# Tuning a nanobody against a Bradyrhizobium tautomerase family protein

The target was a tautomerase family protein from Bradyrhizobium: MPIYIITSQRGTISSEQKYELAEALVEMHLRVAGGARWLVNVVFQESESIFVGGAPAKRLLIATTIREGRNDEAKAKLLAEYSSLVSRVLDVPTSDIIAGLDEVNPDNVMEAGFILPKVGEEEAWMKKVLASQRH

The starting nanobody, numbered sequentially along its chain, was: QVQLVESGGGLVQAGGSLRLSCAASGSISRNNRMGWYRQAPGKQRELVATIGGHGYIIYADSVKGRFTISRDNAKNTVYLQMNSLKPEDTAVYYCRHEDWTRYRDLEYWGQGTQVTVSS

Here is the predicted structure of the unmutated complex.
Amino acid sequence: MPIYIITSQRGTISSEQKYELAEALVEMHLRVAGGARWLVNVVFQESESIFVGGAPAKRLLIATTIREGRNDEAKAKLLAEYSSLVSRVLDVPTSDIIAGLDEVNPDNVMEAGFILPKVGEEEAWMKKVLASQRH
Amino acid sequence: QVQLVESGGGLVQAGGSLRLSCAASGSISRNNRMGWYRQAPGKQRELVATIGGHGYIIYADSVKGRFTISRDNAKNTVYLQMNSLKPEDTAVYYCRHEDWTRYRDLEYWGQGTQVTVSS
Repeated sequence: MPIYIITSQRGTISSEQKYELAEALVEMHLRVAGGARWLVNVVFQESESIFVGGAPAKRLLIATTIREGRNDEAKAKLLAEYSSLVSRVLDVPTSDIIAGLDEVNPDNVMEAGFILPKVGEEEAWMKKVLASQRH
Repeated sequence: QVQLVESGGGLVQAGGSLRLSCAASGSISRNNRMGWYRQAPGKQRELVATIGGHGYIIYADSVKGRFTISRDNAKNTVYLQMNSLKPEDTAVYYCRHEDWTRYRDLEYWGQGTQVTVSS
């Protein structure tokens, strides 16, 4: 975790742009919030149409989920950073973007077969996950 | 294992240009990021520019507008075009290759190439 969900109308984001944005979101997340690259999930969803005010419109929706436990300043910085990044990489004005940040109780999330750690307890969790991944 | 071959360093007058290249060979993941860090005498190694396999670029503020990074994925080679060089750009430039698999990040470094900018 985190999970970045980018929703766009079908045909408005190329495969090349999706690959580049996925790279960009990983690098931004590590810089701003820390963690490891393999824990950063990026999901592209496409809808057939998007309407705003009852009319067809070009809109990007960014729904991001993180663990609870970061302060308000850290969350506000992260939200601003990924909103700005998406705007730059996709060349979409921020007026066409809705970006949201949700939190989840880490006790209610399983990743790699283990319940997530509280913020700040990642090292012990990572050791446990790596030890279990020998096939 | 990844091996890196750097070229293109040298001596140049201030205001001049150099082009560095770094070719990666070996077991290269599709998820990778390549570029340069530099180290001046008595200073810590610092980011210059990096580029991902899918084109996301990071520049240090000190080189934006003067340096341009690019890559050729077919050759696993990255290029750094350095224009408007300044004496403060004098350093050893190290190629860095990062790749990652499902549960680990790996990094590899070149041996470095000297860039000297005379005033």

Nothing was measured in the lab, and every structure and outcome here was a computational prediction.

## CDR2 and CDR3 on the target's helices

The first design, G53V/Y56D, gave a large predicted loss against the starting nanobody. Binder Tyr56 in CDR2 had lain across target Glu20, Glu23, Ala24, Glu27, Leu85 and Val89, and both it and binder Gly53 had made backbone hydrogen bonds to Glu23. The mutant could not be placed with confidence. An aspartate would plausibly sit badly among three glutamates, although the valine may have contributed.

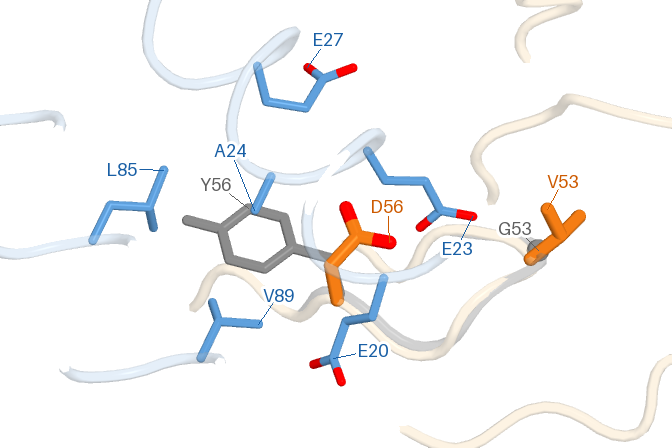
G53V/Y56D laid onto the earlier pose, with old side chains gray, new ones orange, and target Glu20, Glu23, Ala24, Glu27, Leu85 and Val89 blue. Throughout, dashed lines are the polar contacts of just the one model drawn; the text goes by what most predictions agree on, which may be fewer bonds.

G53D/Y103F was also predicted to be severely damaging, and left no reliable binding mode. The aspartate added negative charge where the binder's backbone had bonded to target Glu23. In CDR3, the phenylalanine took the hydroxyl from a ring that had rested against target Trp38, Val129 and Gln133. Repulsion seemed the likelier cause, but the two mutations were not separated.

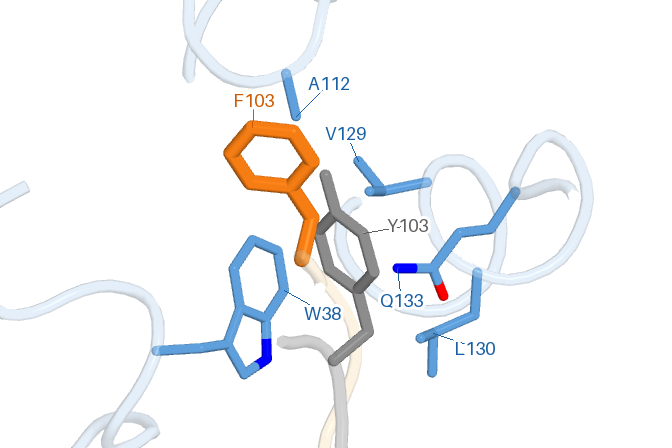
The Y103F mutation with target Trp38, Ala112, Val129, Leu130 and Gln133.

A large predicted loss followed Y56K/W100Y as well. Lysine might have complemented the glutamates around binder position 56, but it lacks tyrosine's broad, flat face. Meanwhile binder Trp100, which had leaned on target Arg37, became a smaller ring. With no dependable model of the complex, the loss could not be assigned to either site.

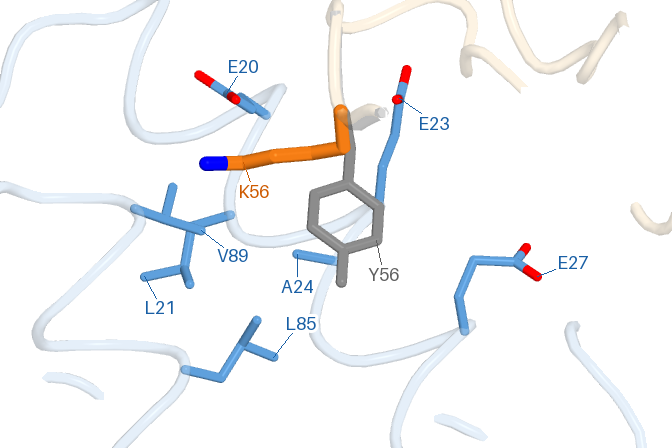
Y56K superimposed on the earlier pose, among target residues including Glu20, Glu23, Glu27 and Leu85.

Y56V/E98W was predicted to do heavy damage. Valine is hydrophobic but probably too short to span the surface under binder Tyr56, and tryptophan could not reproduce the salt bridge from binder Glu98 to target Arg37. Either change could have explained why no convincing complex emerged. The starting nanobody remained the best design so far.

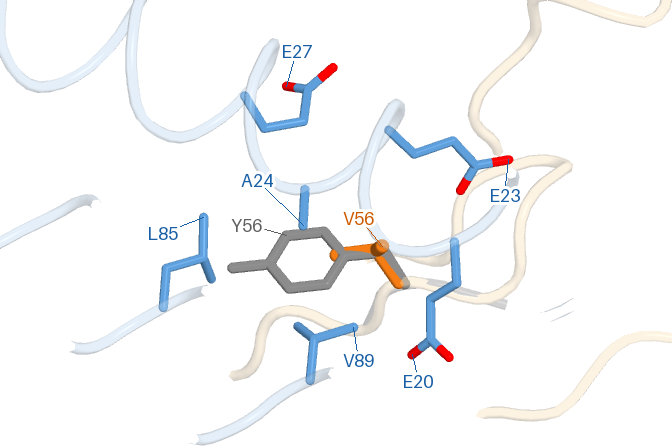
Y56V laid onto the earlier pose beside target Glu20, Glu23, Ala24, Glu27, Leu85 and Val89.

## CDR2 and the surface around target Glu23

G55K brought a predicted gain and was carried forward. Binder Gly55 had only grazed target Glu20 and Glu23, and the lysine did no more, so direct contacts did not explain the result. A positive charge near this acidic helix may have helped through longer-range attraction.

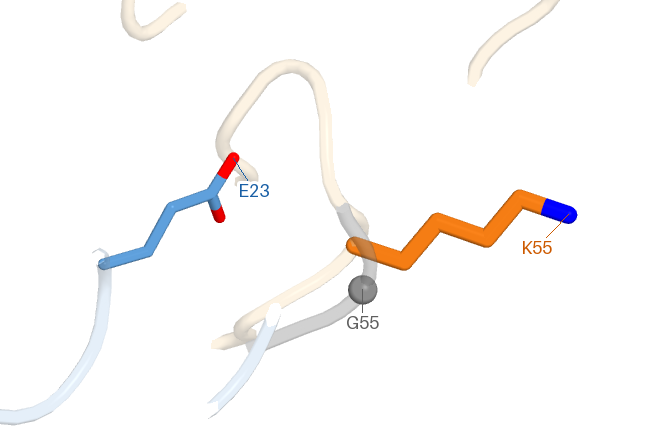
The G55K mutation near target Glu23.

Added to that design, G53K/H54F was predicted to be advantageous, and both mutations joined Lys55 in the best design so far. The contacts were unchanged: both positions kept their backbone hydrogen bonds to target Glu23, and Phe54 lay against target Tyr19 and Glu23 as the histidine had. The extra positive charge may have suited the acidic surface, or the less polar ring may have suited Tyr19, but neither was tested alone.

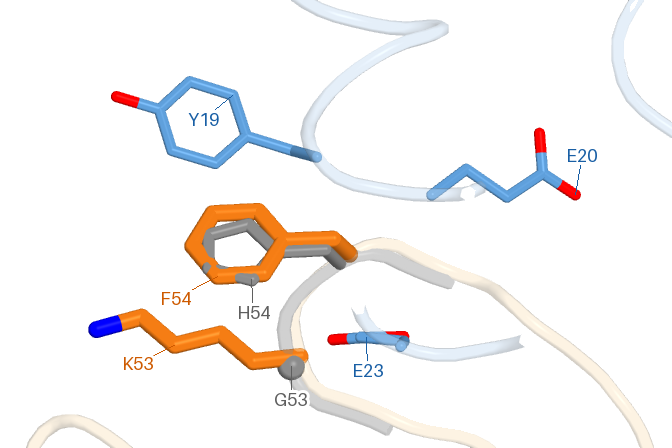
G53K/H54F with target Tyr19, Glu20 and Glu23.

Y56D, this time alone, produced a large predicted loss. Binder Tyr56 had been covering target Glu20, Glu23, Ala24, Glu27 and Leu85, and with aspartate there the nanobody had no well-defined placement. The mutation was therefore damaging without any help from G53V, probably because it both removed the ring and brought like charges together.

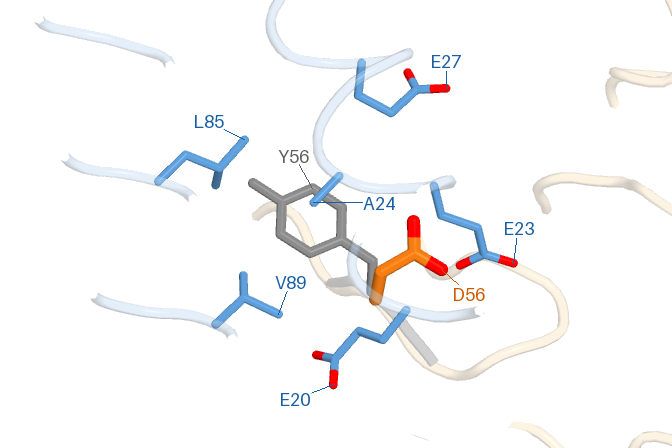
Y56D overlaid on the earlier pose, facing target Glu20, Glu23, Ala24, Glu27, Leu85 and Val89.

For Y56G/Y103F the predicted loss was again large, and the modelled complex was unreliable. Glycine introduced no charge, so simply losing the packing of binder Tyr56 may have been enough. However, Y103F also altered the ring beside target Trp38 and Gln133, and its share was unknown.

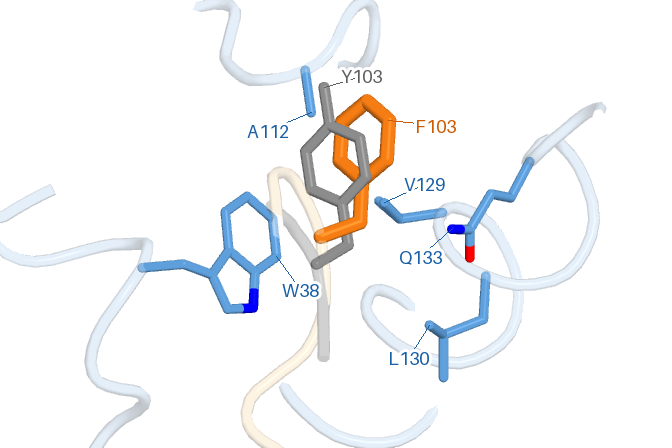
Y103F shown among target Trp38, Ala112, Val129, Leu130 and Gln133.

G52D was predicted to be strongly damaging. Binder Gly52 had made only marginal contact with target Glu23, yet the aspartate version found no trustworthy position on the target. A carboxylate there could have repelled Glu23, or the loop may have needed glycine's small size and backbone freedom. Sparse contact evidently did not mean that a position was free to change.

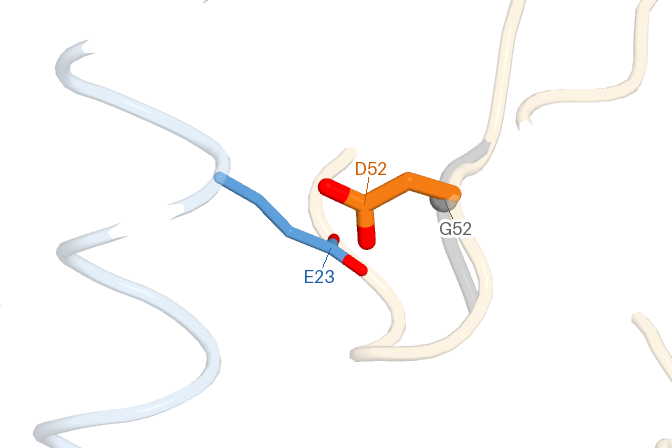
G52D placed on the earlier pose next to target Glu23.

Y56R led to a large predicted loss, with no credible arrangement to replace the tyrosine's contacts. Arginine carried the complementary charge for target Glu20, Glu23 and Glu27, so charge alone did not satisfy this site. Taken with the aspartate, lysine, valine and glycine designs, this suggested that binder position 56 depended on an aromatic ring covering target Ala24, Leu85 and the aliphatic parts of the glutamates.

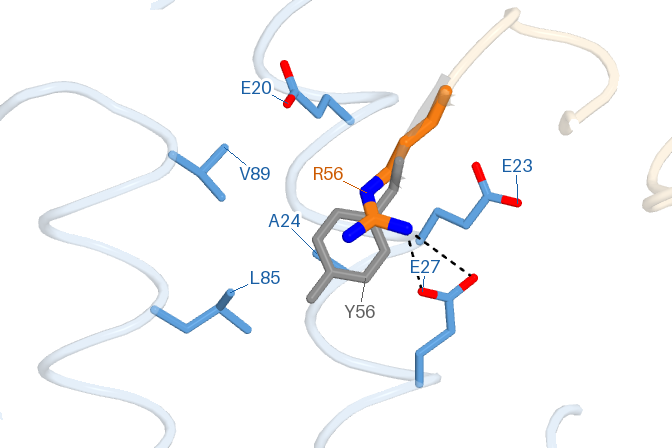
The Y56R mutation with target Glu20, Glu23, Ala24, Glu27, Leu85 and Val89.

## The charged contacts at target Glu27 and Arg37

E98W by itself gave a predicted loss, though a more moderate one. The salt bridge from binder Glu98 to target Arg37 gave way to tryptophan packing against that arginine. Elsewhere, binder Trp100 and Arg102 picked up contacts with target Trp38, and binder Asp105 formed a salt bridge with Arg37. These additions apparently did not make up for exchanging a charged partner for a bulky ring.

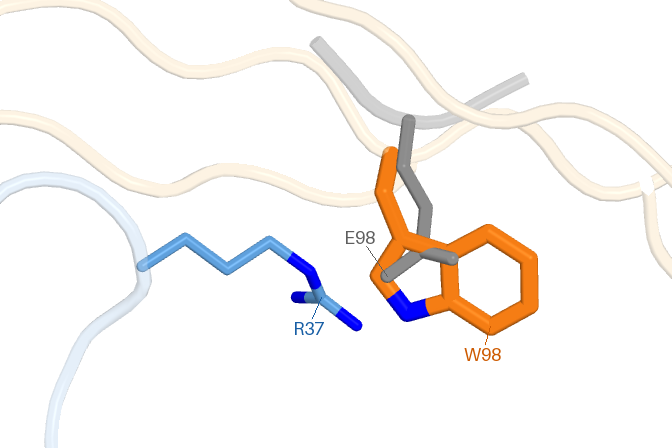
E98W beside target Arg37.

In CDR1, the conservative mutation R33K was predicted to be highly damaging. Binder Arg33 had lain against target Glu27 and formed a salt bridge with it. Lysine kept both interactions, but its charge sat close to target Arg37. That repulsion may have mattered, as may the loss of arginine's flat guanidinium group, which spreads its charge and offers several hydrogen bonds.

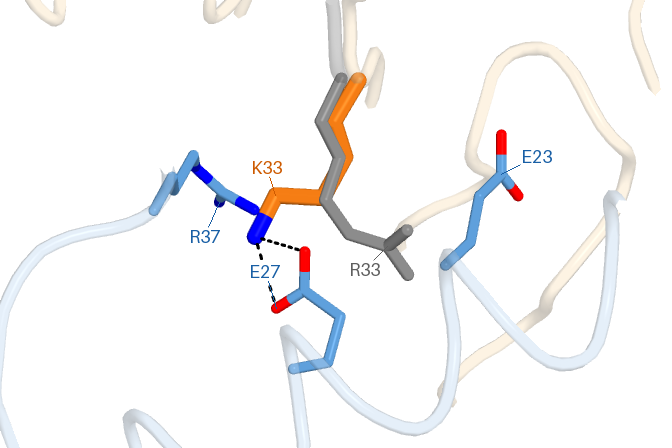
R33K with target Glu23, Glu27 and Arg37.

R33H likewise came out as a large predicted loss, and here the docking itself became uncertain. Histidine is shorter than arginine and mostly neutral, so it probably could not maintain the salt bridge to target Glu27.

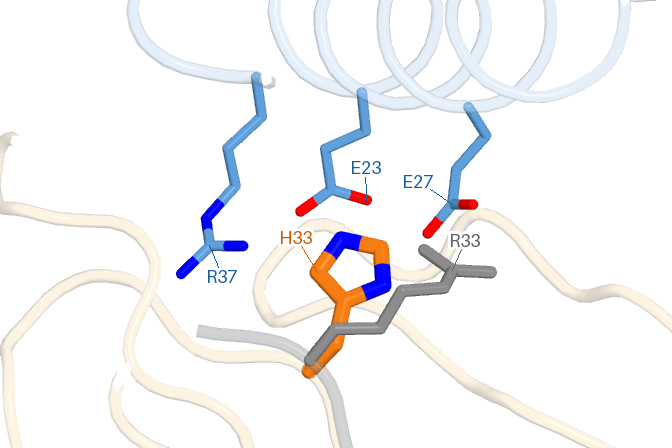
The R33H mutation near target Glu23, Glu27 and Arg37.

Severe damage was also predicted for R33Y, which yielded no interpretable interface. Tyrosine offered bulk and a hydroxyl, but no positive charge for target Glu27. Together, the three replacements implied that binder position 33 needed arginine's reach and shape as well as its charge. The best design so far still carried only G53K/H54F/G55K.

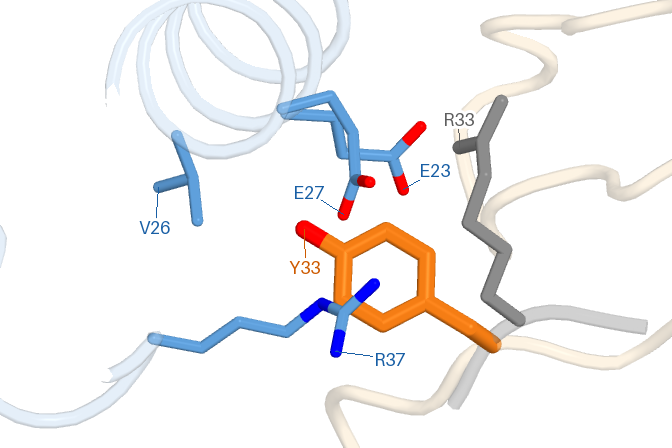
R33Y alongside target Glu23, Val26, Glu27 and Arg37.

## CDR3 rings at target Arg37 and Trp38

W100F gave a predicted gain and was kept. Phenylalanine rested on target Arg37 just as the tryptophan had, while binder Asp105 now packed against that arginine and recovered a salt bridge seen in the starting design. The smaller ring may have let Asp105 settle closer. The tyrosine tried here earlier had come with Y56K, so it said little about ring size.

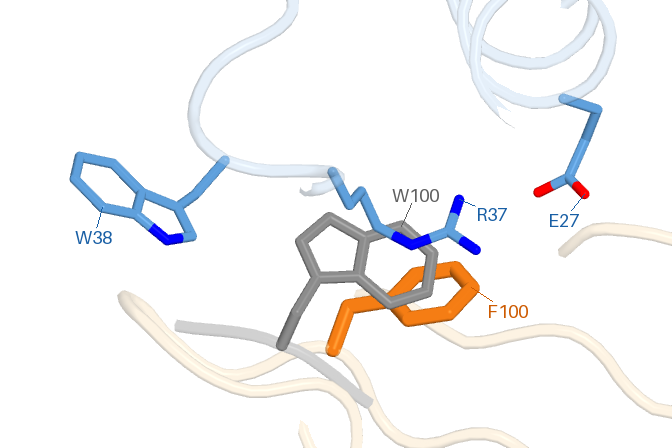
W100F with target Glu27, Arg37 and Trp38.

On that background, Y103V was predicted to be damaging and was not retained. Binder Tyr103 had contacted target Trp38, Leu130 and Gln133, with a hydrogen bond to Gln133 and a backbone hydrogen bond to Trp38. Valine preserved the backbone bond and the packing with Trp38 and Leu130, but lost both interactions with Gln133. Its shorter reach was the likely cause.

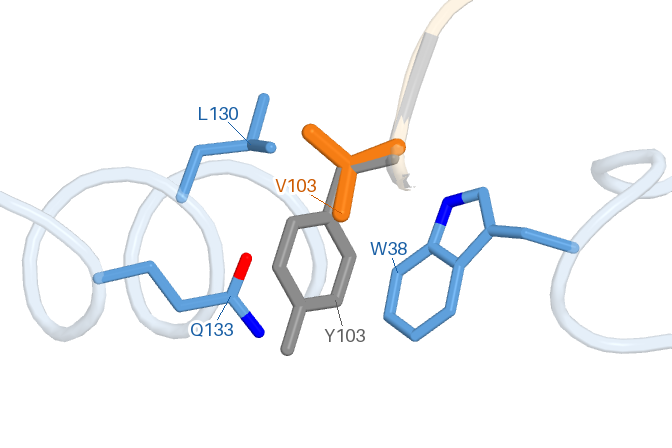
Y103V next to target Trp38, Leu130 and Gln133.

## The interface as a whole

The best design overall carried G53K/H54F/G55K/W100F, a large predicted gain over the start, and had a confidently modelled interface. Its sequence was: QVQLVESGGGLVQAGGSLRLSCAASGSISRNNRMGWYRQAPGKQRELVATIGKFKYIIYADSVKGRFTISRDNAKNTVYLQMNSLKPEDTAVYYCRHEDFTRYRDLEYWGQGTQVTVSS

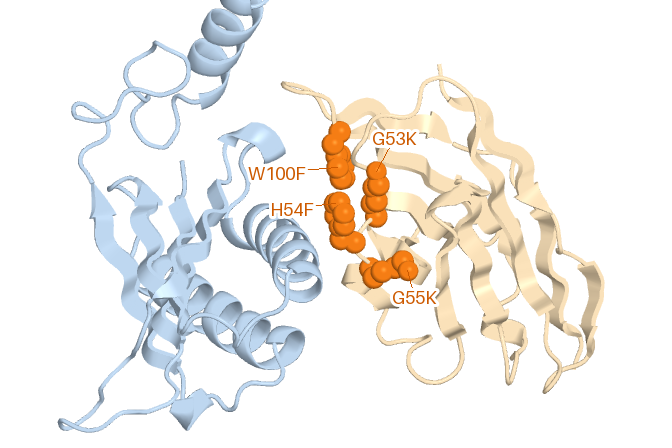
The final complex, with the target pale blue, the binder pale orange and side chains that differ from the start as orange spheres.

Along the target's acidic helix, the predictions favored tyrosine at binder position 56, spanning target Glu20 to Glu27 and reaching Leu85 and Val89. They also favored arginine at binder position 33, which ended up bridging target Glu23 and Glu27. The surrounding CDR2 did best with glycine at 52, lysine at 55, and Lys53 and Phe54 as a pair, with its backbone hydrogen bonds to target Glu23 intact. Binder Ile58 also contacted target Glu27 but was never varied.

Around target Arg37, the predictions preferred phenylalanine to tryptophan at binder position 100, with binder Asp105 supplying a salt bridge. Glutamate fared better than tryptophan at binder position 98, although its own salt bridge was not among the final contacts. Binder position 103 did best with a tyrosine long enough to reach from target Trp38 to Gln133.

The predictions argued against acidic side chains at the CDR2 positions facing the target's glutamates, against shortening binder Tyr103, and above all against replacing binder Tyr56 or Arg33, even with a residue whose charge looked suitable.